Shaping a nanobody against NusA

Our target is the probable transcription termination protein NusA from Thermoplasma acidophilum: MEMNEITVDNETMAHIAIFEKIARIELMECVENEDMILFVVGEHKMAEMFRKNKEVISQLKEKINKHILVAEVSRDLLTFVRNIFFRYGVNEIQISWKNNRTDIVVGVKPEEIGKVIGKEGKNIKLFKDAVSRYFNVNSISVKQ

We start from this nanobody: QVQLVESGGGLVQPGGSLRLSCAASGFDIEHSAMTWVRQAPGKGPEWIAVITSVGRKLRTDSTKGRFTISRDNAKNTLYLQMTSLKPEDTALYYCAKMSSDDDDKDYRGPGTQVTVSS

The two are predicted to dock like this:
């Protein structure tokens, strides 16, 4: 059922070890680029994490020089996307599909659009990669 | 006093297998993040595998799934099972305990040499 072993590169391995040391919960997935890192945790684990350590985000920031995001996984695609984009003030999620392709458009606060997209689209690609580990998704883009 | 002592290294032919052991004392490995690291001559340290404080196992992609971390909590011992060994795996292998506090030192053992050669 669950795999206890994950294969990652050396940098990501160090970041996962740091996360689980500080957060004291099991990590489901980790996706990162040069500017940000997204930690995906199990359902209901966000509350457990903050109950155990209210300083978890600040402590992670001290050890990892990247923008830190933590999101709960969900079996529901809409809920999972909402969880990922929560910190950007997500107010709209449009899901469409055609010919077995799922395309997602998210609406976020206007001042966050640039951060969500990232330079050369690297952040929106990271979010798409994270969702793609759990759902068959063709694209994720930001409503402008 | 925290101590870590590695064993099980040695000379092995390409394609062979080894099981490295790391005997821990002064703390319980069950509740600690433990790691195996290797250092080849002229290279920096490379993290091979981690077992986190919550029990999740991680491994580097560079070994292509040939190395597996495990532990025996009753013996307070960490293991690295190495298979299909290659000459590029030649290195000093050591285990380490990561501290949970910023001011505490990380602890490592003296290491055990693994040499893969015909």
């Amino acid at each position: 059922m669950e795999m206890n072993e994950i294969t990652v590169d050396n940098e990501t391995m160090a970041h996962i070890a740091i996360f689980e040391k500080i957060a004291r919960i099991e990590l489901m997935e980790c996706v990162e680029n040069e500017d940000m890192i997204l930690f995906v945790v199990g359902e209901h684990k966000m509350a457990e994490m903050f109950r155990k350590n209210k300083e978890v985000i600040s402590q992670l920031k001290e050890k990892i020089n990247k923008h830190i995001l933590v999101a709960e996984v969900s079996r529901d695609l809409l809920t999972f996307v909402r969880n990922i984009f929560f910190r950007y003030g997500v107010n709209e999620i449009q899901i469409s599909w055609k010919n077995n392709r799922t395309d997602i458009v998210v609406g976020v606060k206007p001042e966050e659009i640039g951060k969500v997209i990232g330079k050369e689209g690297k952040n929106i690609k990271l979010f798409k990669d994270a969702v793609s580990r759990y759902f068959n998704v063709n694209s994720i883009s930001v409503k402008q | 006093q925290v101590q870590l002592v590695e064993s099980g290294g040695g000379l092995v032919q390409p394609g062979g297998s080894l099981r490295l052991s790391c005997a821990a004392s002064g703390f319980d490995i069950e509740h600690s993040a433990m790691t195996w690291v290797r250092q080849a001559p002229g290279k920096g340290p490379e993290w091979i595998a981690v077992i986190t404080s919550v029990g999740r196992k991680l491994r580097t992609d560079s070994t292509k799934g040939r190395f597996t971390i495990s532990r025996d909590n009753a013996k307070n011992t960490l293991y690295l099972q190495m298979t299909s060994l290659k000459p590029e795996d030649t290195a000093l292998y050591y285990c380490a305990k990561m501290s949970s506090d910023d001011d505490d030192k990380d602890y490592r053992g003296p290491g055990t040499q693994v040499t893969v050669s015909s």

The site we will look at combines a target strand, I6 to V8, a helix carrying M13, I16, A17, E20 and K21, and a loop, R24 to L27, that leads into another strand. Numbering is sequential along each chain, with no antibody scheme. Every structure and outcome here is a computer prediction, and none is a measurement. Mutations are always in the binder, and each variant is compared with the parent sequence, the best design up to that point.

We begin with R59Q in CDR2, which ranks just as poorly as the start. The starting nanobody cannot be placed reliably on the target, and removing this positive charge does not change that.

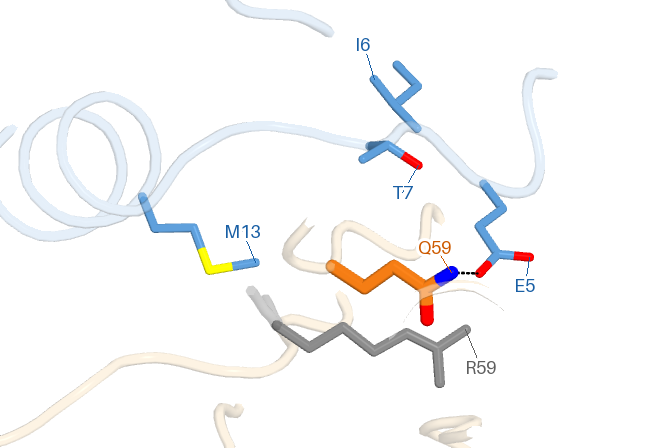
R59Q with target E5, I6, T7 and M13, the old side chain in gray, the new in orange and target residues in blue. Here and below, any dashes link polar atoms that lie close in one sampled model; a bond that most other predictions lack is treated as absent in the text.

Next, S53R in CDR2 joins M98N and S99G in CDR3, and the ranking stays equally low. The placement is still uncertain, so we have no contacts to interpret.

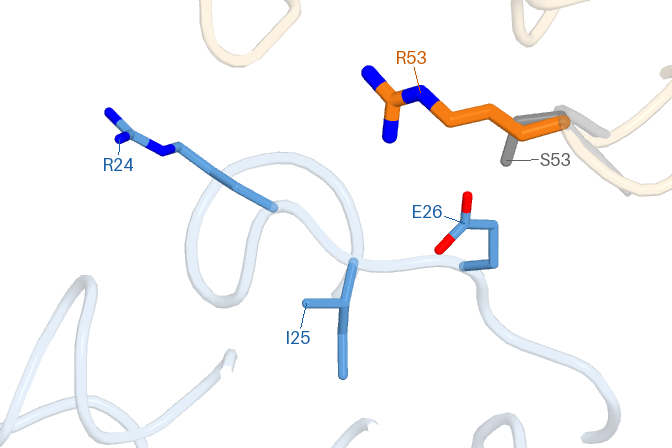
S53R near target R24, I25 and E26, with the old binder laid onto the new pose.

R56F also scores level with the start. Trading a charge for an aromatic ring here in CDR2 yields no defined interface.

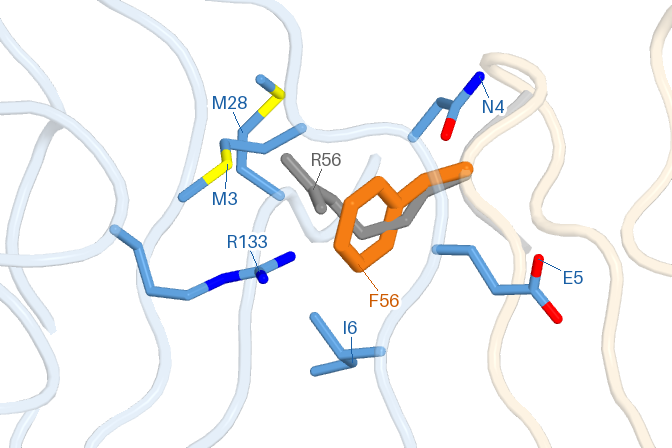
R56F with target M3 to I6, M28 and R133.

What about T52F, R59Y and M98Y together? They rank no better. Even with these rings spread across CDR2 and CDR3, the nanobody finds no convincing position.

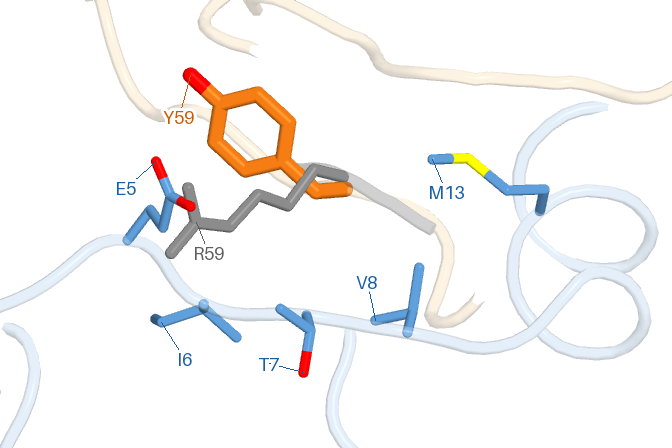
R59Y near target E5 to V8 and M13, with the old binder superposed on the new pose.

Now take S53H, L58F and M98N. This variant ranks far better and becomes the parent sequence, with an interface we can read. Binder H53 hydrogen-bonds to target E20 and rests against R24 and I25. Binder F58 lies on a hydrophobic patch formed by target I6, I16 and L27, a natural partner for a phenyl ring. On either side of it, binder K57 and R59 pair their backbones with the target strand at I6 and V8, as in a β-sheet.

Binder N98 only grazes target A17 and K21. The contacts therefore point toward H53 and F58, although we cannot divide the credit among mutations that arrive together.

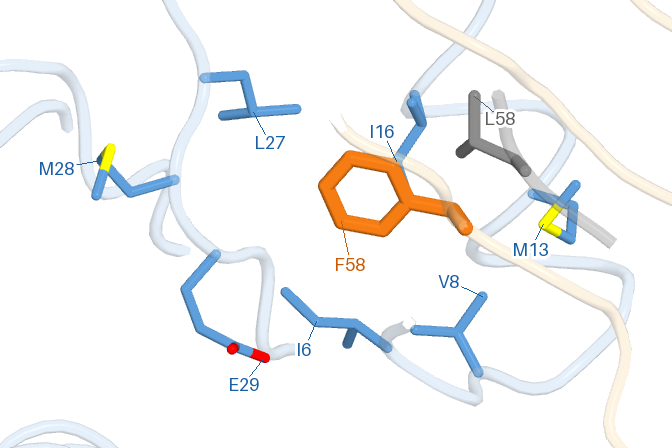
L58F among target I6, V8, M13, I16 and L27 to E29.

On this new parent, D28T, A33L, K57I and S99G are predicted to be tolerated, ranking about the same, and are not kept. Binder L33 reaches target A17 as well as E20, and binder I57 adds a backbone hydrogen bond to target N4. Meanwhile, binder V50 loses target M13, and H53 loses its backbone hydrogen bond to target E20. Gains and losses may simply cancel.

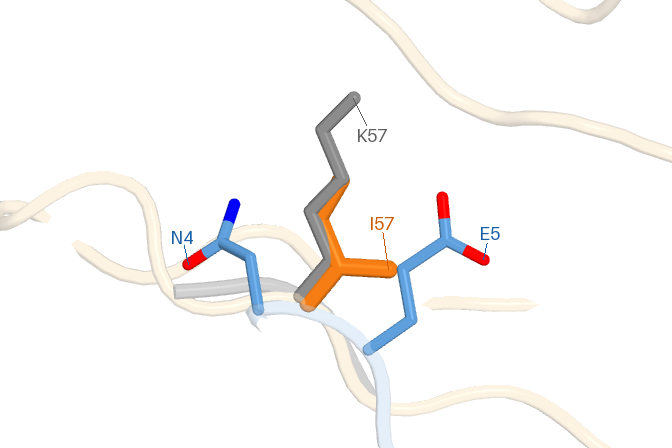
K57I beside target N4 and E5.

With H53R, K57P, S99G and D101S, the modelled interface deteriorates sharply. Binder R53 forms a salt bridge with target E20, but it gives up the histidine's contact with I25 and brings a positive charge close to target R24. Binder P57 retains the backbone bond to target I6, while binder R59 lets go of target T7. Charge repulsion is a plausible contributor, though this variant does not isolate it.

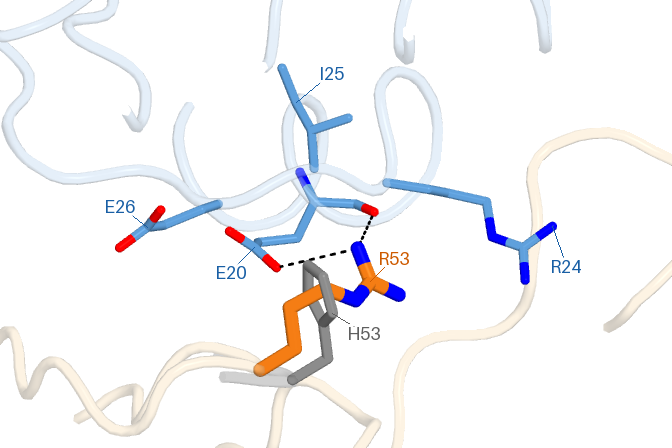
H53R with target E20, R24, I25 and E26.

The combination H53Y, R56V and R59Y ranks far worse, and the nanobody's placement becomes uncertain. In the parent, binder H53 hydrogen-bonds to target E20, R56 to the backbone of target L27, and R59 to target T7, with a salt bridge to E5 besides. Replacing all these polar side chains probably removes too much at once.

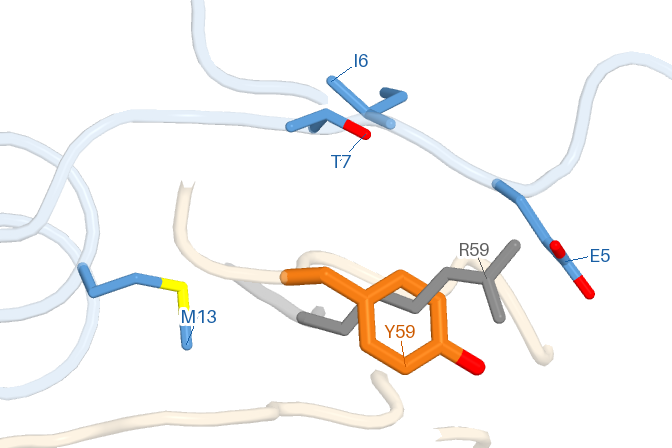
R59Y with target E5, I6, T7 and M13.

Then come V54T, K57I and S99G, which score below the parent. Binder T54 touches target E26 as valine did, and binder I57 again gains a backbone bond to target N4. But binder A33 and H53 each lose an interaction with target E20, and R59 loses its hydrogen bond to target T7. New contacts near the target's N-terminus apparently do not compensate.

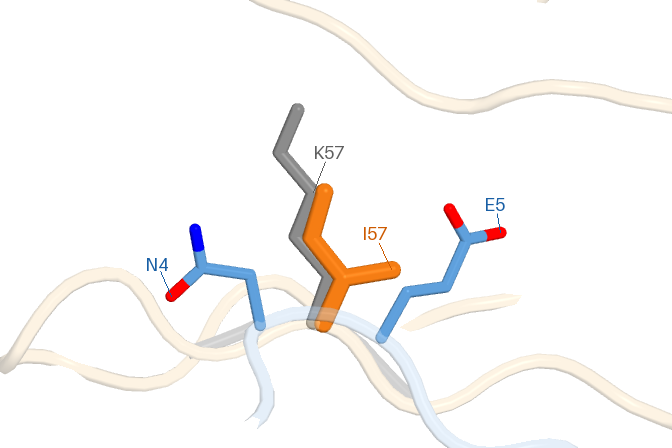
K57I near target N4 and E5.

We turn to A33L, V54T, R56T and D102P. This set is computed to be favorable and gives us a new parent sequence. Binder T56 preserves arginine's hydrogen bond to the backbone of target L27 and now nestles against that residue as well as M28. Binder L33 and T54 keep their respective target partners, E20 and E26, and P102 makes no consistent contact. Elsewhere, binder F58 extends to target V8 and E29, although binder D61 loses target V8 and D9. A compact threonine may help CDR2 settle, but no single mutation can claim the gain.

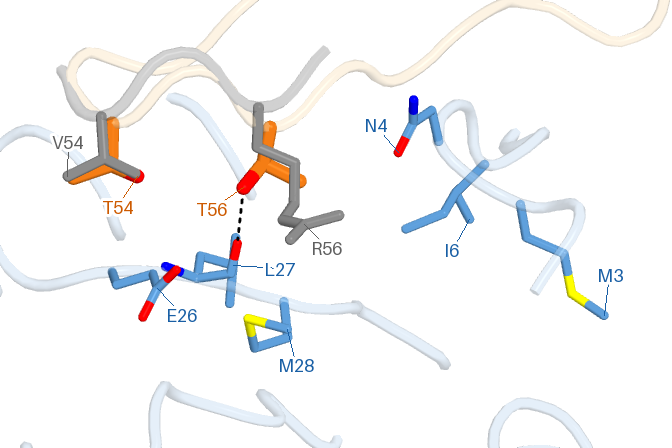
R56T and V54T with target M3, N4, I6 and E26 to M28.

Now H53R on its own: it ranks worse. Arginine again makes a salt bridge with target E20, but it sits near the positive charge of target R24 and loses the histidine's close fit against E20, R24 and I25. We can infer that this spot, with opposite charges side by side, suits a compact, mostly neutral ring. A new salt bridge has to be judged along with its neighbors.

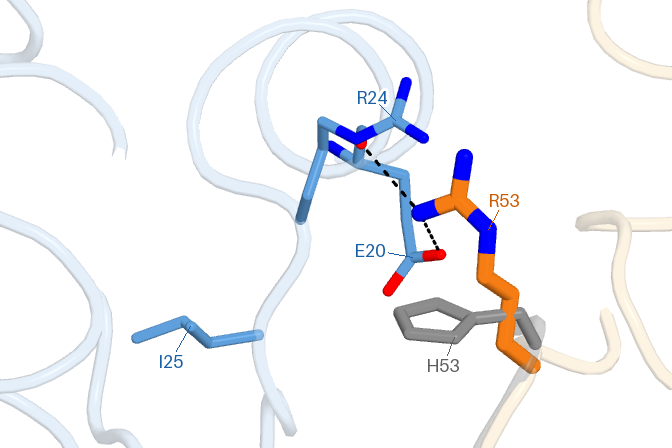
H53R beside target E20, R24 and I25.

Together, S32K, L33R, K57H and R59M are predicted to be severely damaging, leaving no dependable placement. In the parent, binder L33 leans on target E20, and binder R59 forms a salt bridge with target E5. Losing those side chains, or crowding positive charge into CDR1, could be responsible.

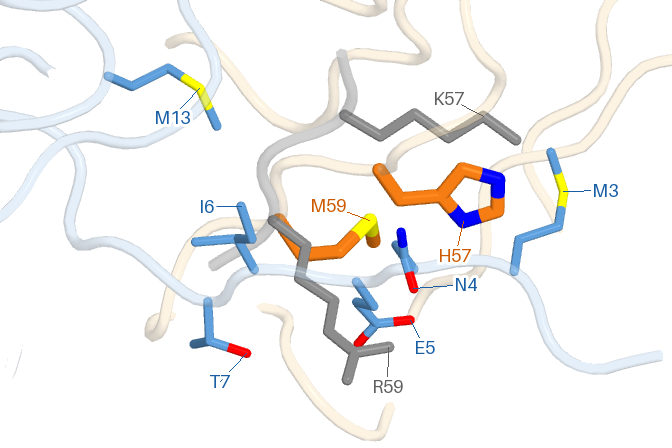
R59M and K57H with target M3 to T7 and M13.

The next variant carries H53K, K57P, N98Q and S100D, and scores far below the parent. It too lacks a defined interface. Binder N98 and S100 had no consistent target partners, so suspicion falls on CDR2, where lysine replaces the ring beside target R24 and proline constrains the backbone that pairs with target I6.

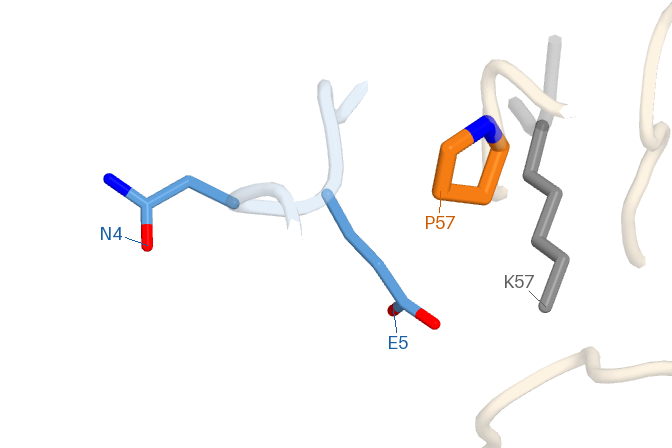
K57P beside target N4 and E5.

Consider S32R, F58M and R59M, which are computed to be strongly unfavorable. The nanobody shifts on the target, and binder R32 forms a salt bridge with target E26. Binder M58 touches V8 and C30 on the target, giving up the ring's contacts with I6, I16, L27 and E29. Binder M59 keeps the backbone pairing but loses target E5 and T7. Flexible methionine seems a poor substitute for either a broad ring or a charged hydrogen-bond donor.

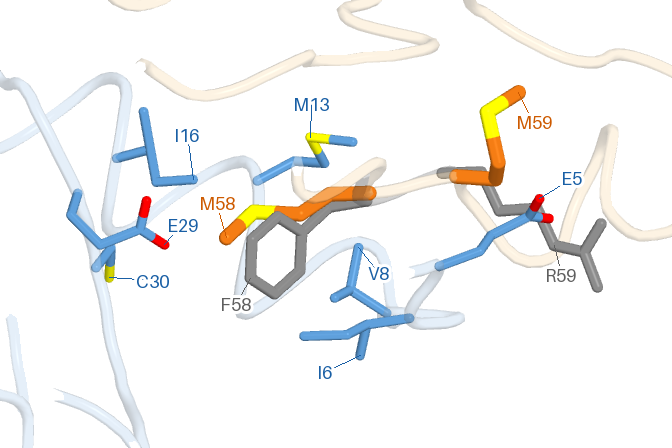
F58M and R59M near target E5, I6, V8, I16, E29 and C30, with the old binder overlaid on the new pose.

Introducing T52R, K57V, F58Y and S99V makes the design rank far worse, with no trustworthy placement. Tyrosine would bring a hydroxyl to the largely hydrophobic target patch around I6, I16 and L27, and arginine would add bulk where binder T52 just skims target I16 and E20. Either could disturb the fit, but we cannot separate them.

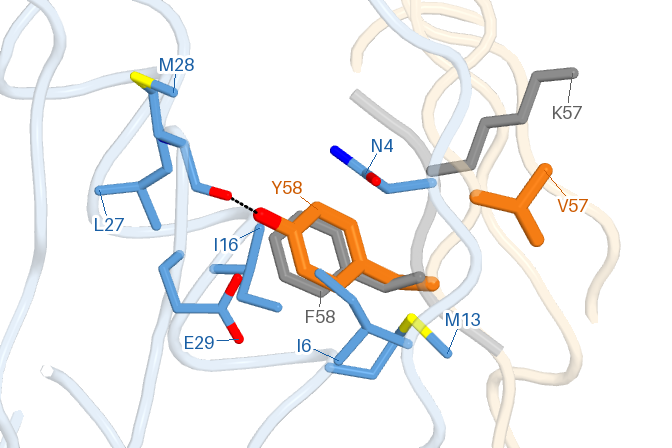
F58Y and K57V with target N4, I6, M13, I16 and L27 to E29.

What about S99G alone? The modelled interface improves, and this becomes the parent sequence. Serine had no consistent contact and glycine only brushes target K21, so direct contact explains little. However, binder L33 now meets target I16, and binder N98 meets target A17. Glycine's backbone freedom may let the loops settle against the helix. Its earlier appearances brought no gain, perhaps because the accompanying mutations or a different parent masked the effect.

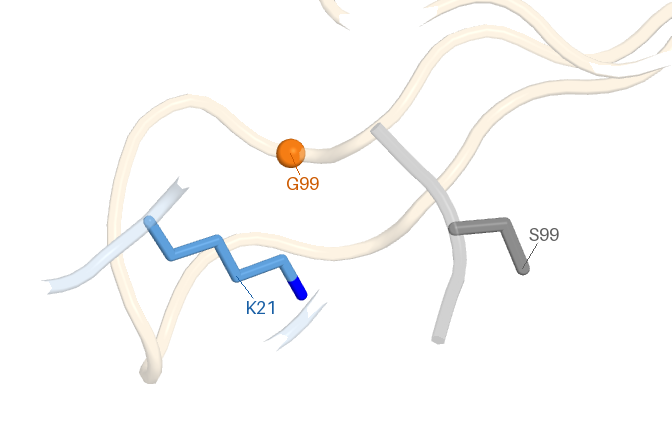
S99G near target K21, with the old binder laid onto the new pose.

With H31D, K57P, D101S and P102I, the ranking is about unchanged, and the parent stays. Binder D31 keeps the backbone hydrogen bond to target R24, which needs no particular side chain. Binder I102 holds on to target I22 and trades K21 for K63. Binder P57 still touches target E5 but loses the backbone bond to I6. Proline is thus tolerated here, which cautions us against blaming it alone for the earlier setbacks.

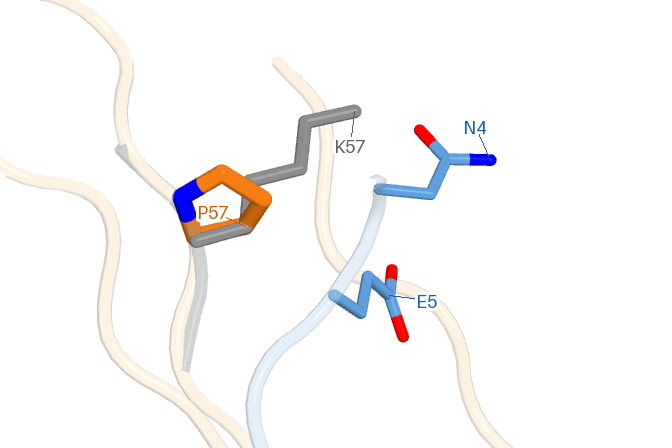
K57P with target N4 and E5.

The best design overall carries A33L, S53H, V54T, R56T, L58F, M98N, S99G and D102P. It ranks far better than the start and has a confidently predicted interface. Here is its sequence: QVQLVESGGGLVQPGGSLRLSCAASGFDIEHSLMTWVRQAPGKGPEWIAVITHTGTKFRTDSTKGRFTISRDNAKNTLYLQMTSLKPEDTALYYCAKNGSDPDDKDYRGPGTQVTVSS

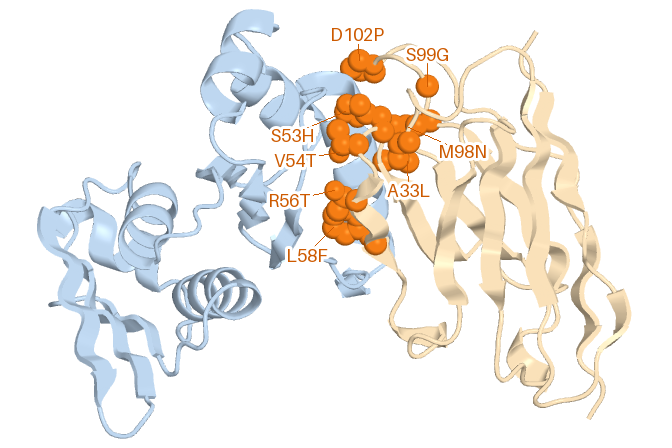
The final complex, with the target in pale blue, the binder in pale orange and side chains that differ from the start as orange spheres.

So what does this target want? The predictions favor an interface built around CDR2. That means phenylalanine at binder position 58 to cover target I6, V8, I16 and L27, and histidine at 53 to hydrogen-bond with target E20 while fitting against R24 and I25. Binder positions 57 and 59 pair with the target strand through their backbones. Position 57 accepts some variety, whereas arginine appears to suit 59, next to target E5 and T7. Threonines at binder 54 and 56 fit along target E26 and L27.

Around that core, binder L33, V50 and framework W47 offer hydrophobic surface to the target helix. In CDR3, glycine is favored at 99, while N98, P102 and the acidic D106 gather around target K21. The predictions argue against a long positive side chain at binder position 53. Less directly, since those mutations came in groups, they also discourage positive charges at 32, 33 or 52 and the replacement of F58 or R59.